The target was a DUF3802 domain-containing protein from Gammaproteobacteria.

Target sequence: MRQTSVADTLREYLSLLELLDDAYWESGTMEHKDMLYDILSILNQEVAEINKLKRDDHHYPYEVMTEGMRRIVPRLERLDEQREAVILRTQTLTDFRDIVSSVMAILEAQLNP

Starting nanobody, numbered sequentially along the chain: QVKLQESGGGLVQPGESLTLSCAVSVRIDDNMSLGWYRQAPGKQREMVASIRLDGRLIYLDSVKGRFTVSRDNTKNTVKLQMNSLKPEDTAIYYCNARVYIGSGRYSYWGQGTQVTVSS

Every structure and every outcome described here was computed, and none was measured.

With lysine in place of the binder's Arg52, in CDR2, the first mutant showed a predicted loss in affinity against the starting design, our baseline. Arginine had formed salt bridges with the target's Glu18 and Asp22 and a hydrogen bond to the Glu18 backbone. Lysine kept the Asp22 bridge but only leaned against Glu18. So charge alone seemed insufficient, probably because arginine's broad guanidinium group can reach several partners at once.

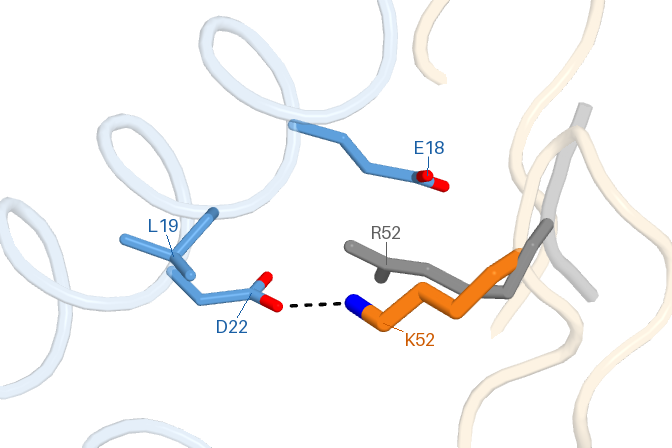
Lysine in place of Arg52 near target Glu18, Leu19 and Asp22, with the old side chain gray, the new one orange and target residues blue. These views use one predicted model apiece and draw its polar contacts as dashes; a bond that most other predictions lack is treated as absent in the text.

When introduced together, glutamate in place of Ser33 in CDR1 and glutamine in place of Leu53 in CDR2 severely impaired predicted binding. Serine had hydrogen-bonded to the target's Glu18, and leucine had rested on Leu14 and Glu18. The mutant had no reliable docked structure. An acid beside Glu18 could be repelled, and glutamine is a poor partner for leucine, but we could not separate these effects.

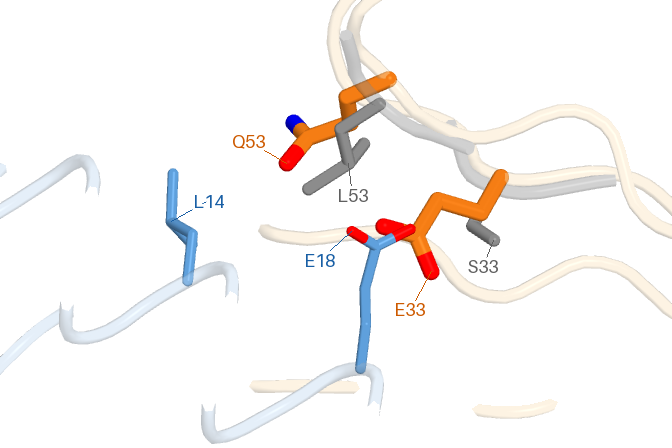
Glutamate in place of Ser33 and glutamine in place of Leu53, laid onto the baseline pose near target Leu14 and Glu18.

Taken on its own, phenylalanine in place of Arg98 in CDR3 appeared to strongly disfavor binding in the model. Arginine had paired with the target's Asp22, and without it no convincing complex emerged. An aromatic ring presumably had little to offer this acidic stretch of helix.

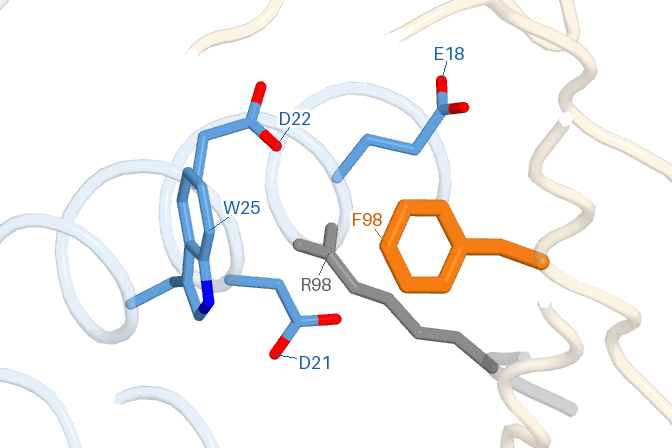
Phenylalanine in place of Arg98, with target Glu18, Asp21, Asp22 and Trp25.

The sequence containing phenylalanine in place of Arg52 and glutamine in place of Tyr100, in CDR3, was predicted to bind far more loosely. Tyrosine had covered the target's Leu14, Leu17 and Glu18 and hydrogen-bonded to Asp21. The swaps removed that ring along with the salt bridging at position 52. Either loss might explain why the model could not place the binder with confidence.

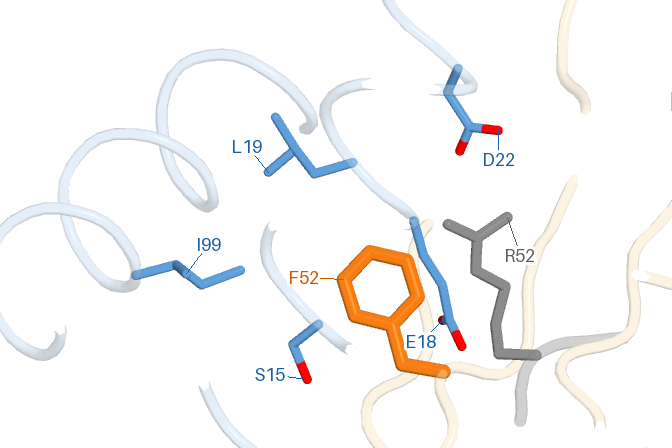
Phenylalanine in place of Arg52, with target Ser15, Glu18, Leu19, Asp22 and Ile99.

With valine in place of Leu53 and threonine in place of Gly102, in CDR3, predicted affinity stayed about level with the baseline. Valine preserved leucine's packing on the target's Leu14 and Glu18, and its backbone hydrogen bond to Glu18. Glycine had only grazed Ala48 and Asn51, whereas threonine reached the target's Lys52. The binder's Arg56 also met Asp95, and its Arg98 paired with Asp21, yet these additions brought no net benefit.

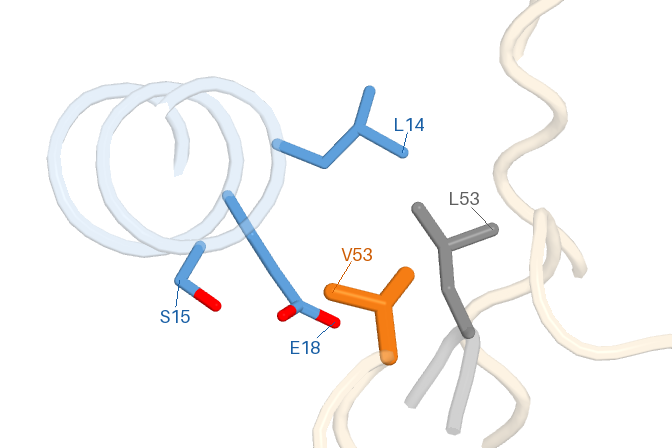
Valine in place of Leu53, with target Leu14, Ser15 and Glu18.

Introducing arginine in place of Ser33 and glutamine in place of Arg105, in CDR3, impaired predicted binding. The new arginine bridged the target's Glu18 and Asp22, but the binder's Arg52 gave up its polar bonds to Glu18 and turned toward Leu19 and Asp95. Meanwhile, glutamine only brushed Asp21 and Asn44, where Arg105 had packed and made a salt bridge to Asp21. The added arginine may simply have competed for occupied ground while a useful charge was lost elsewhere.

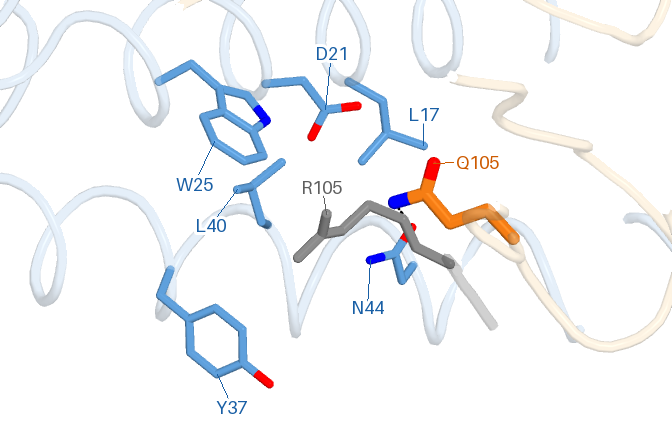
Glutamine in place of Arg105, with target residues including Asp21, Trp25 and Asn44.

Taken as a pair, tyrosine in place of Gly102 and arginine in place of Ser103, also in CDR3, appeared to disfavor modelled binding. The old residues had hardly reached the target around Ala48. Tyrosine merely skimmed Asn44 and Ala48, and arginine found no lasting partner. The contacts did not explain the loss.

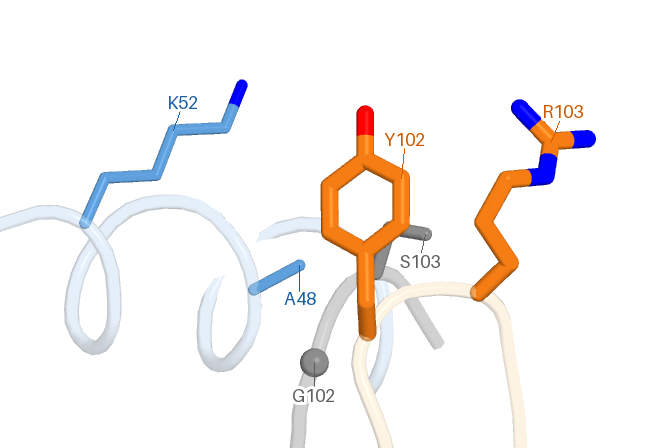
Tyrosine in place of Gly102 and arginine in place of Ser103, with target Ala48 and Lys52.

The mutant containing asparagine in place of Arg52 and valine in place of Ser107, in CDR3, was expected to bind much more loosely. It yielded no trustworthy complex. Ser107 had made no consistent contact, so suspicion fell on the short, neutral asparagine, which could not form salt bridges to the target's Glu18 and Asp22. The pairing left that unproven.

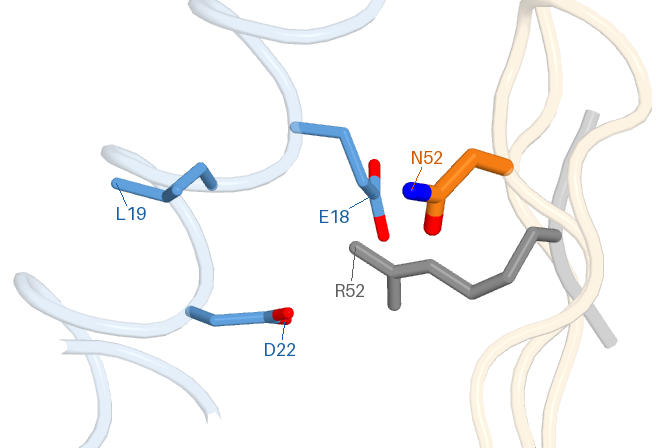
Asparagine in place of Arg52, with target Glu18, Leu19 and Asp22.

With isoleucine in place of Leu53, the binder showed a predicted gain in affinity. Isoleucine retained the contacts with the target's Leu14 and Glu18 and added a backbone hydrogen bond to Arg11. The binder's Arg56 also settled against Asp95. Perhaps branching near the backbone, combined with more reach than valine, seated the loop better. This mutant became the baseline.

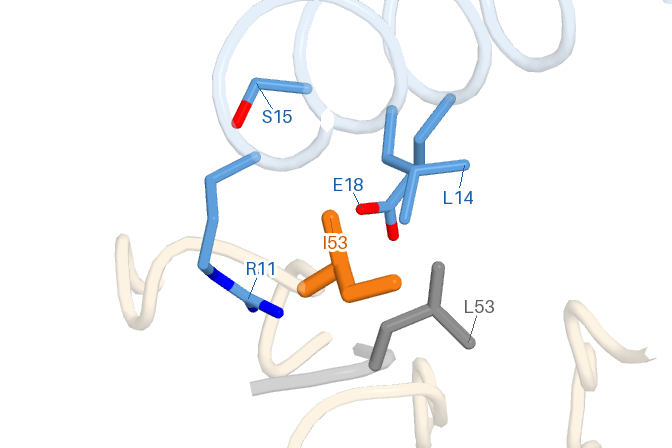
Isoleucine in place of Leu53, with target Arg11, Leu14, Ser15 and Glu18.

When introduced into that binder, aspartate in place of Asn31 in CDR1 and tryptophan in place of Tyr100 improved predicted binding. Asparagine had been in faint contact with the target's Leu14 and Arg55, while aspartate packed on Leu14 and formed a salt bridge with Arg11. Tyrosine in this baseline had covered Leu14 and Glu18, and the larger tryptophan extended to Leu17. Elsewhere, the binder's Ser33 pressed against Glu18, Arg56 reached Asp98, and Arg98 paired with Asp21. Charge matching and hydrophobic coverage could each have helped, and both swaps were carried forward.

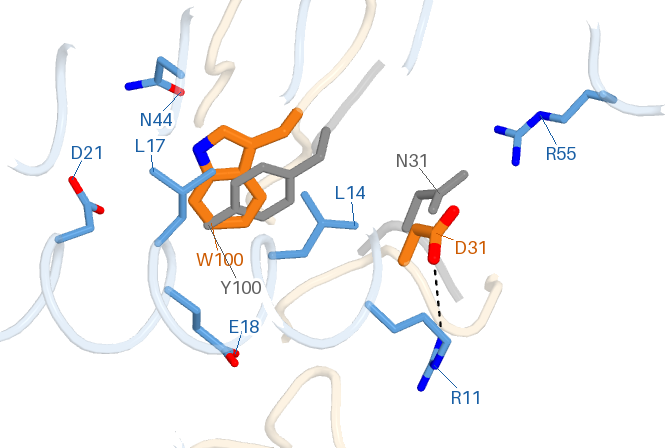
Aspartate in place of Asn31 and tryptophan in place of Tyr100, with target residues including Arg11, Leu14, Leu17 and Glu18.

Taken together, leucine in place of Ile53 and lysine in place of Trp100 appeared to disfavor binding in the prediction. Leucine lost the backbone bond to the target's Arg11, and lysine abandoned Leu14, Leu17 and Glu18 for Asn51. The whole binder shifted: its framework residues Tyr37, Gln44 and Met47 picked up contacts, while its Asp30, Asp31 and Arg56 lost some. Lysine likely suited the leucine patch poorly, although the swap at 53 also undid an earlier gain.

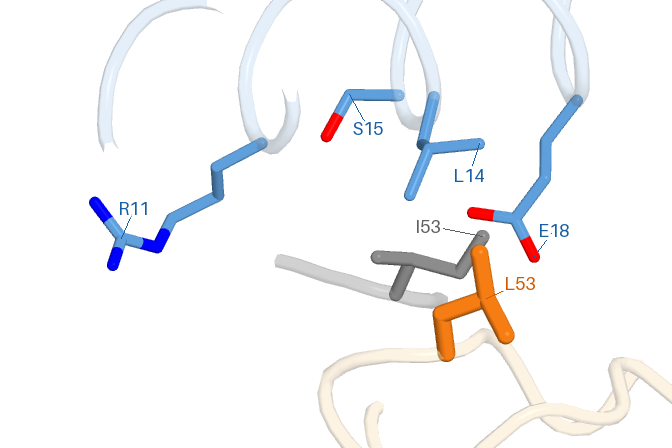
Leucine in place of Ile53, with target Arg11, Leu14, Ser15 and Glu18.

The sequence containing tryptophan in place of Ser103 was predicted to bind about as tightly as the baseline, which stayed unchanged. Serine had scarcely touched the target's Ala48, and tryptophan lay against its Lys52. A contact with a flexible lysine at the edge of the site was apparently worth little.

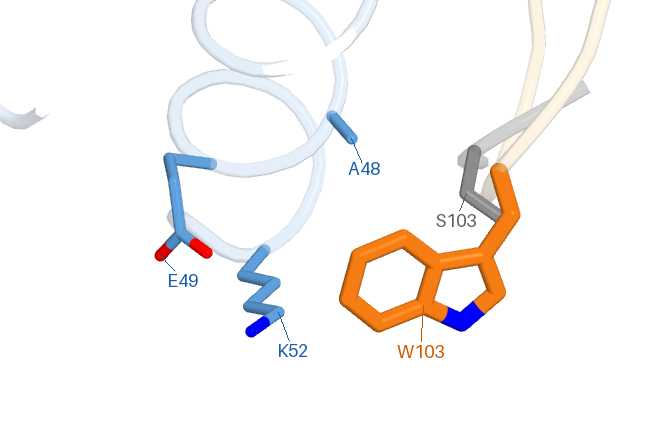
Tryptophan in place of Ser103, with target Ala48, Glu49 and Lys52.

With proline in place of Ile51 and arginine in place of Asp54, both in CDR2, the binder gained predicted affinity. Position 51 barely met the target's Glu18 before or after. Aspartate had hovered near Arg11, Ser15 and Ile99, whereas arginine packed against Ser15 and Ile99 and formed a salt bridge with Glu12. The binder's Trp100 gained a backbone hydrogen bond to Asn51, although its Asp30 lost one to Arg11 and its Arg56 let go of Asp98. Arginine offered the more visible explanation, but proline might have shaped the loop. Both entered the baseline.

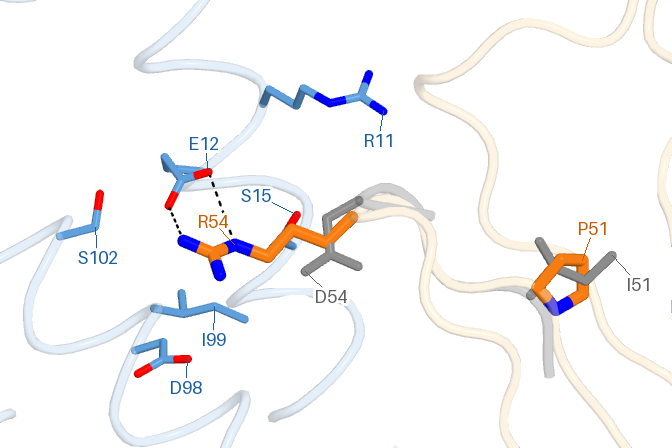
Proline in place of Ile51 and arginine in place of Asp54, with target residues including Glu12, Ser15 and Ile99.

Introducing aspartate in place of Arg98 and asparagine in place of Arg105 greatly impaired predicted binding, leaving no dependable pose. Both arginines had paired with the target's Asp21, and Arg98 with Asp22 as well. The swaps stripped away those positive charges and set an acid opposite acids, which probably made the surfaces repel.

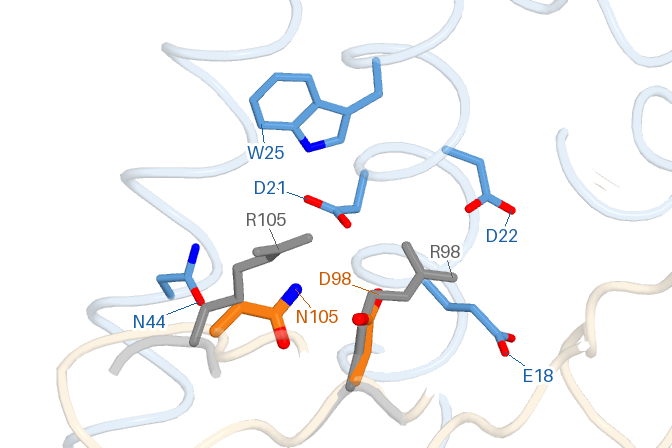
Aspartate in place of Arg98 and asparagine in place of Arg105, laid onto the baseline pose near target Glu18, Asp21, Asp22 and Asn44.

On its own, serine in place of Arg52 appeared highly unfavorable to computed binding. Arginine had still been bridging the target's Glu18 and Asp22, and with a small, neutral serine the model found no secure docking. The gains made elsewhere evidently could not cover for this one side chain.

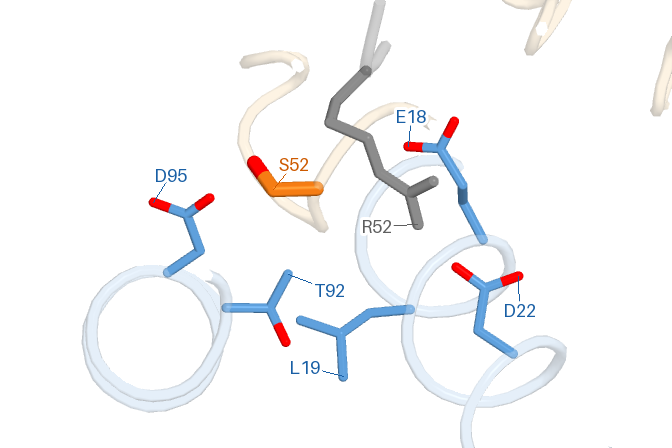
Serine in place of Arg52, laid onto the baseline pose near target Glu18, Leu19 and Asp22.

The mutant containing serine in place of Arg52 and leucine in place of Gly102 was predicted to bind far more loosely than the baseline, with no credible pose. Glycine had been only marginally in touch with the target's Ala48 and Asn51. Since serine alone had done comparable damage, we learned only that leucine did not make up for it.

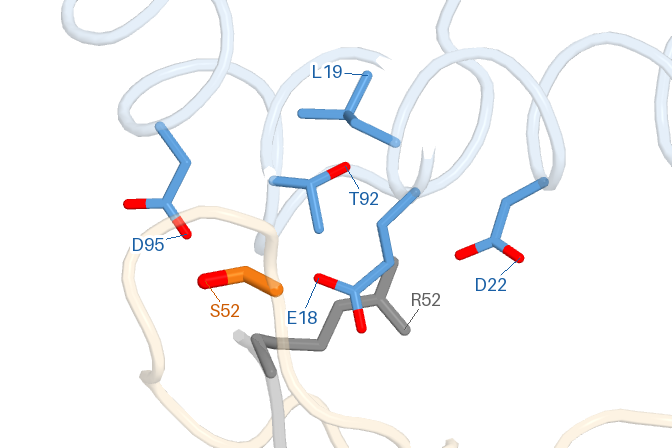
Serine in place of Arg52 in the double mutant, laid onto the baseline pose near target Glu18, Leu19 and Asp22.

With leucine in place of Ile58, in CDR2, predicted affinity was roughly on par with the baseline. Isoleucine had rested on the target's Gln91 and Thr92, and leucine rested on Gln91 and the loop residue Arg89. This looked like an even trade, and isoleucine stayed.

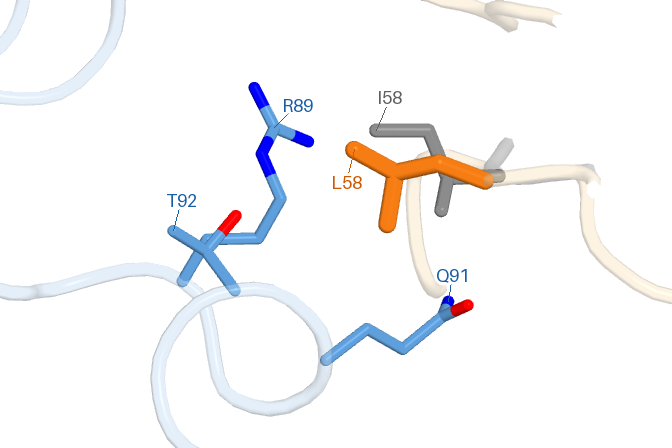
Leucine in place of Ile58, with target Arg89, Gln91 and Thr92.

The best design overall therefore carried Asp31, Pro51, Ile53, Arg54 and Trp100. It had a confidently modelled interface and was predicted to bind far better than the starting nanobody.

Its sequence was: QVKLQESGGGLVQPGESLTLSCAVSVRIDDDMSLGWYRQAPGKQREMVASPRIRGRLIYLDSVKGRFTVSRDNTKNTVKLQMNSLKPEDTAIYYCNARVWIGSGRYSYWGQGTQVTVSS

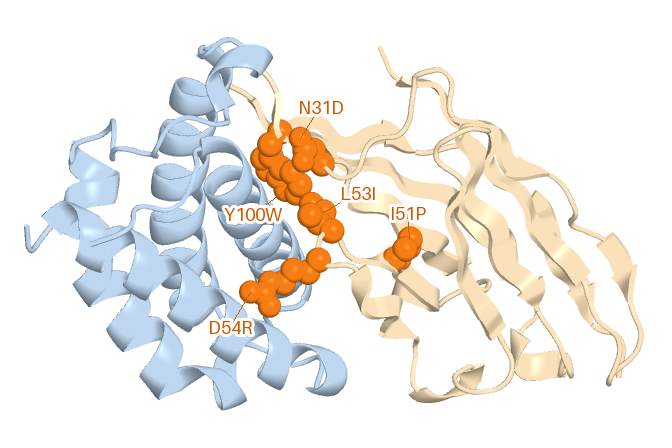
The final complex, with the target pale blue, the binder pale orange and side chains that differ from the start as orange spheres.

So what did this target want? Above all, the predictions favored arginines facing its acidic helical surface: binder Arg52 against Glu18 and Asp22, Arg98 against Asp21 and Asp22, and, on less direct evidence, Arg105 against Asp21 and Arg54 against Glu12. Beside those charges, they favored hydrophobic cover for the target's Leu14 and Leu17, with isoleucine at binder position 53 and a large aromatic at 100. A small serine at 33 supplied a hydrogen bond to Glu18. Acidic residues suited the target's basic spots, where binder Asp30 ended up paired with Arg11 and Asp31 with Arg55.

The predictions argued against replacing the binder's Arg52, even with lysine, or removing the charge at 98. Mutants with an acid or an extra arginine at 33, or with glutamine or lysine at 100, also fared poorly, though always alongside another swap. Added bulk at 102 and 103 brought no predicted gain.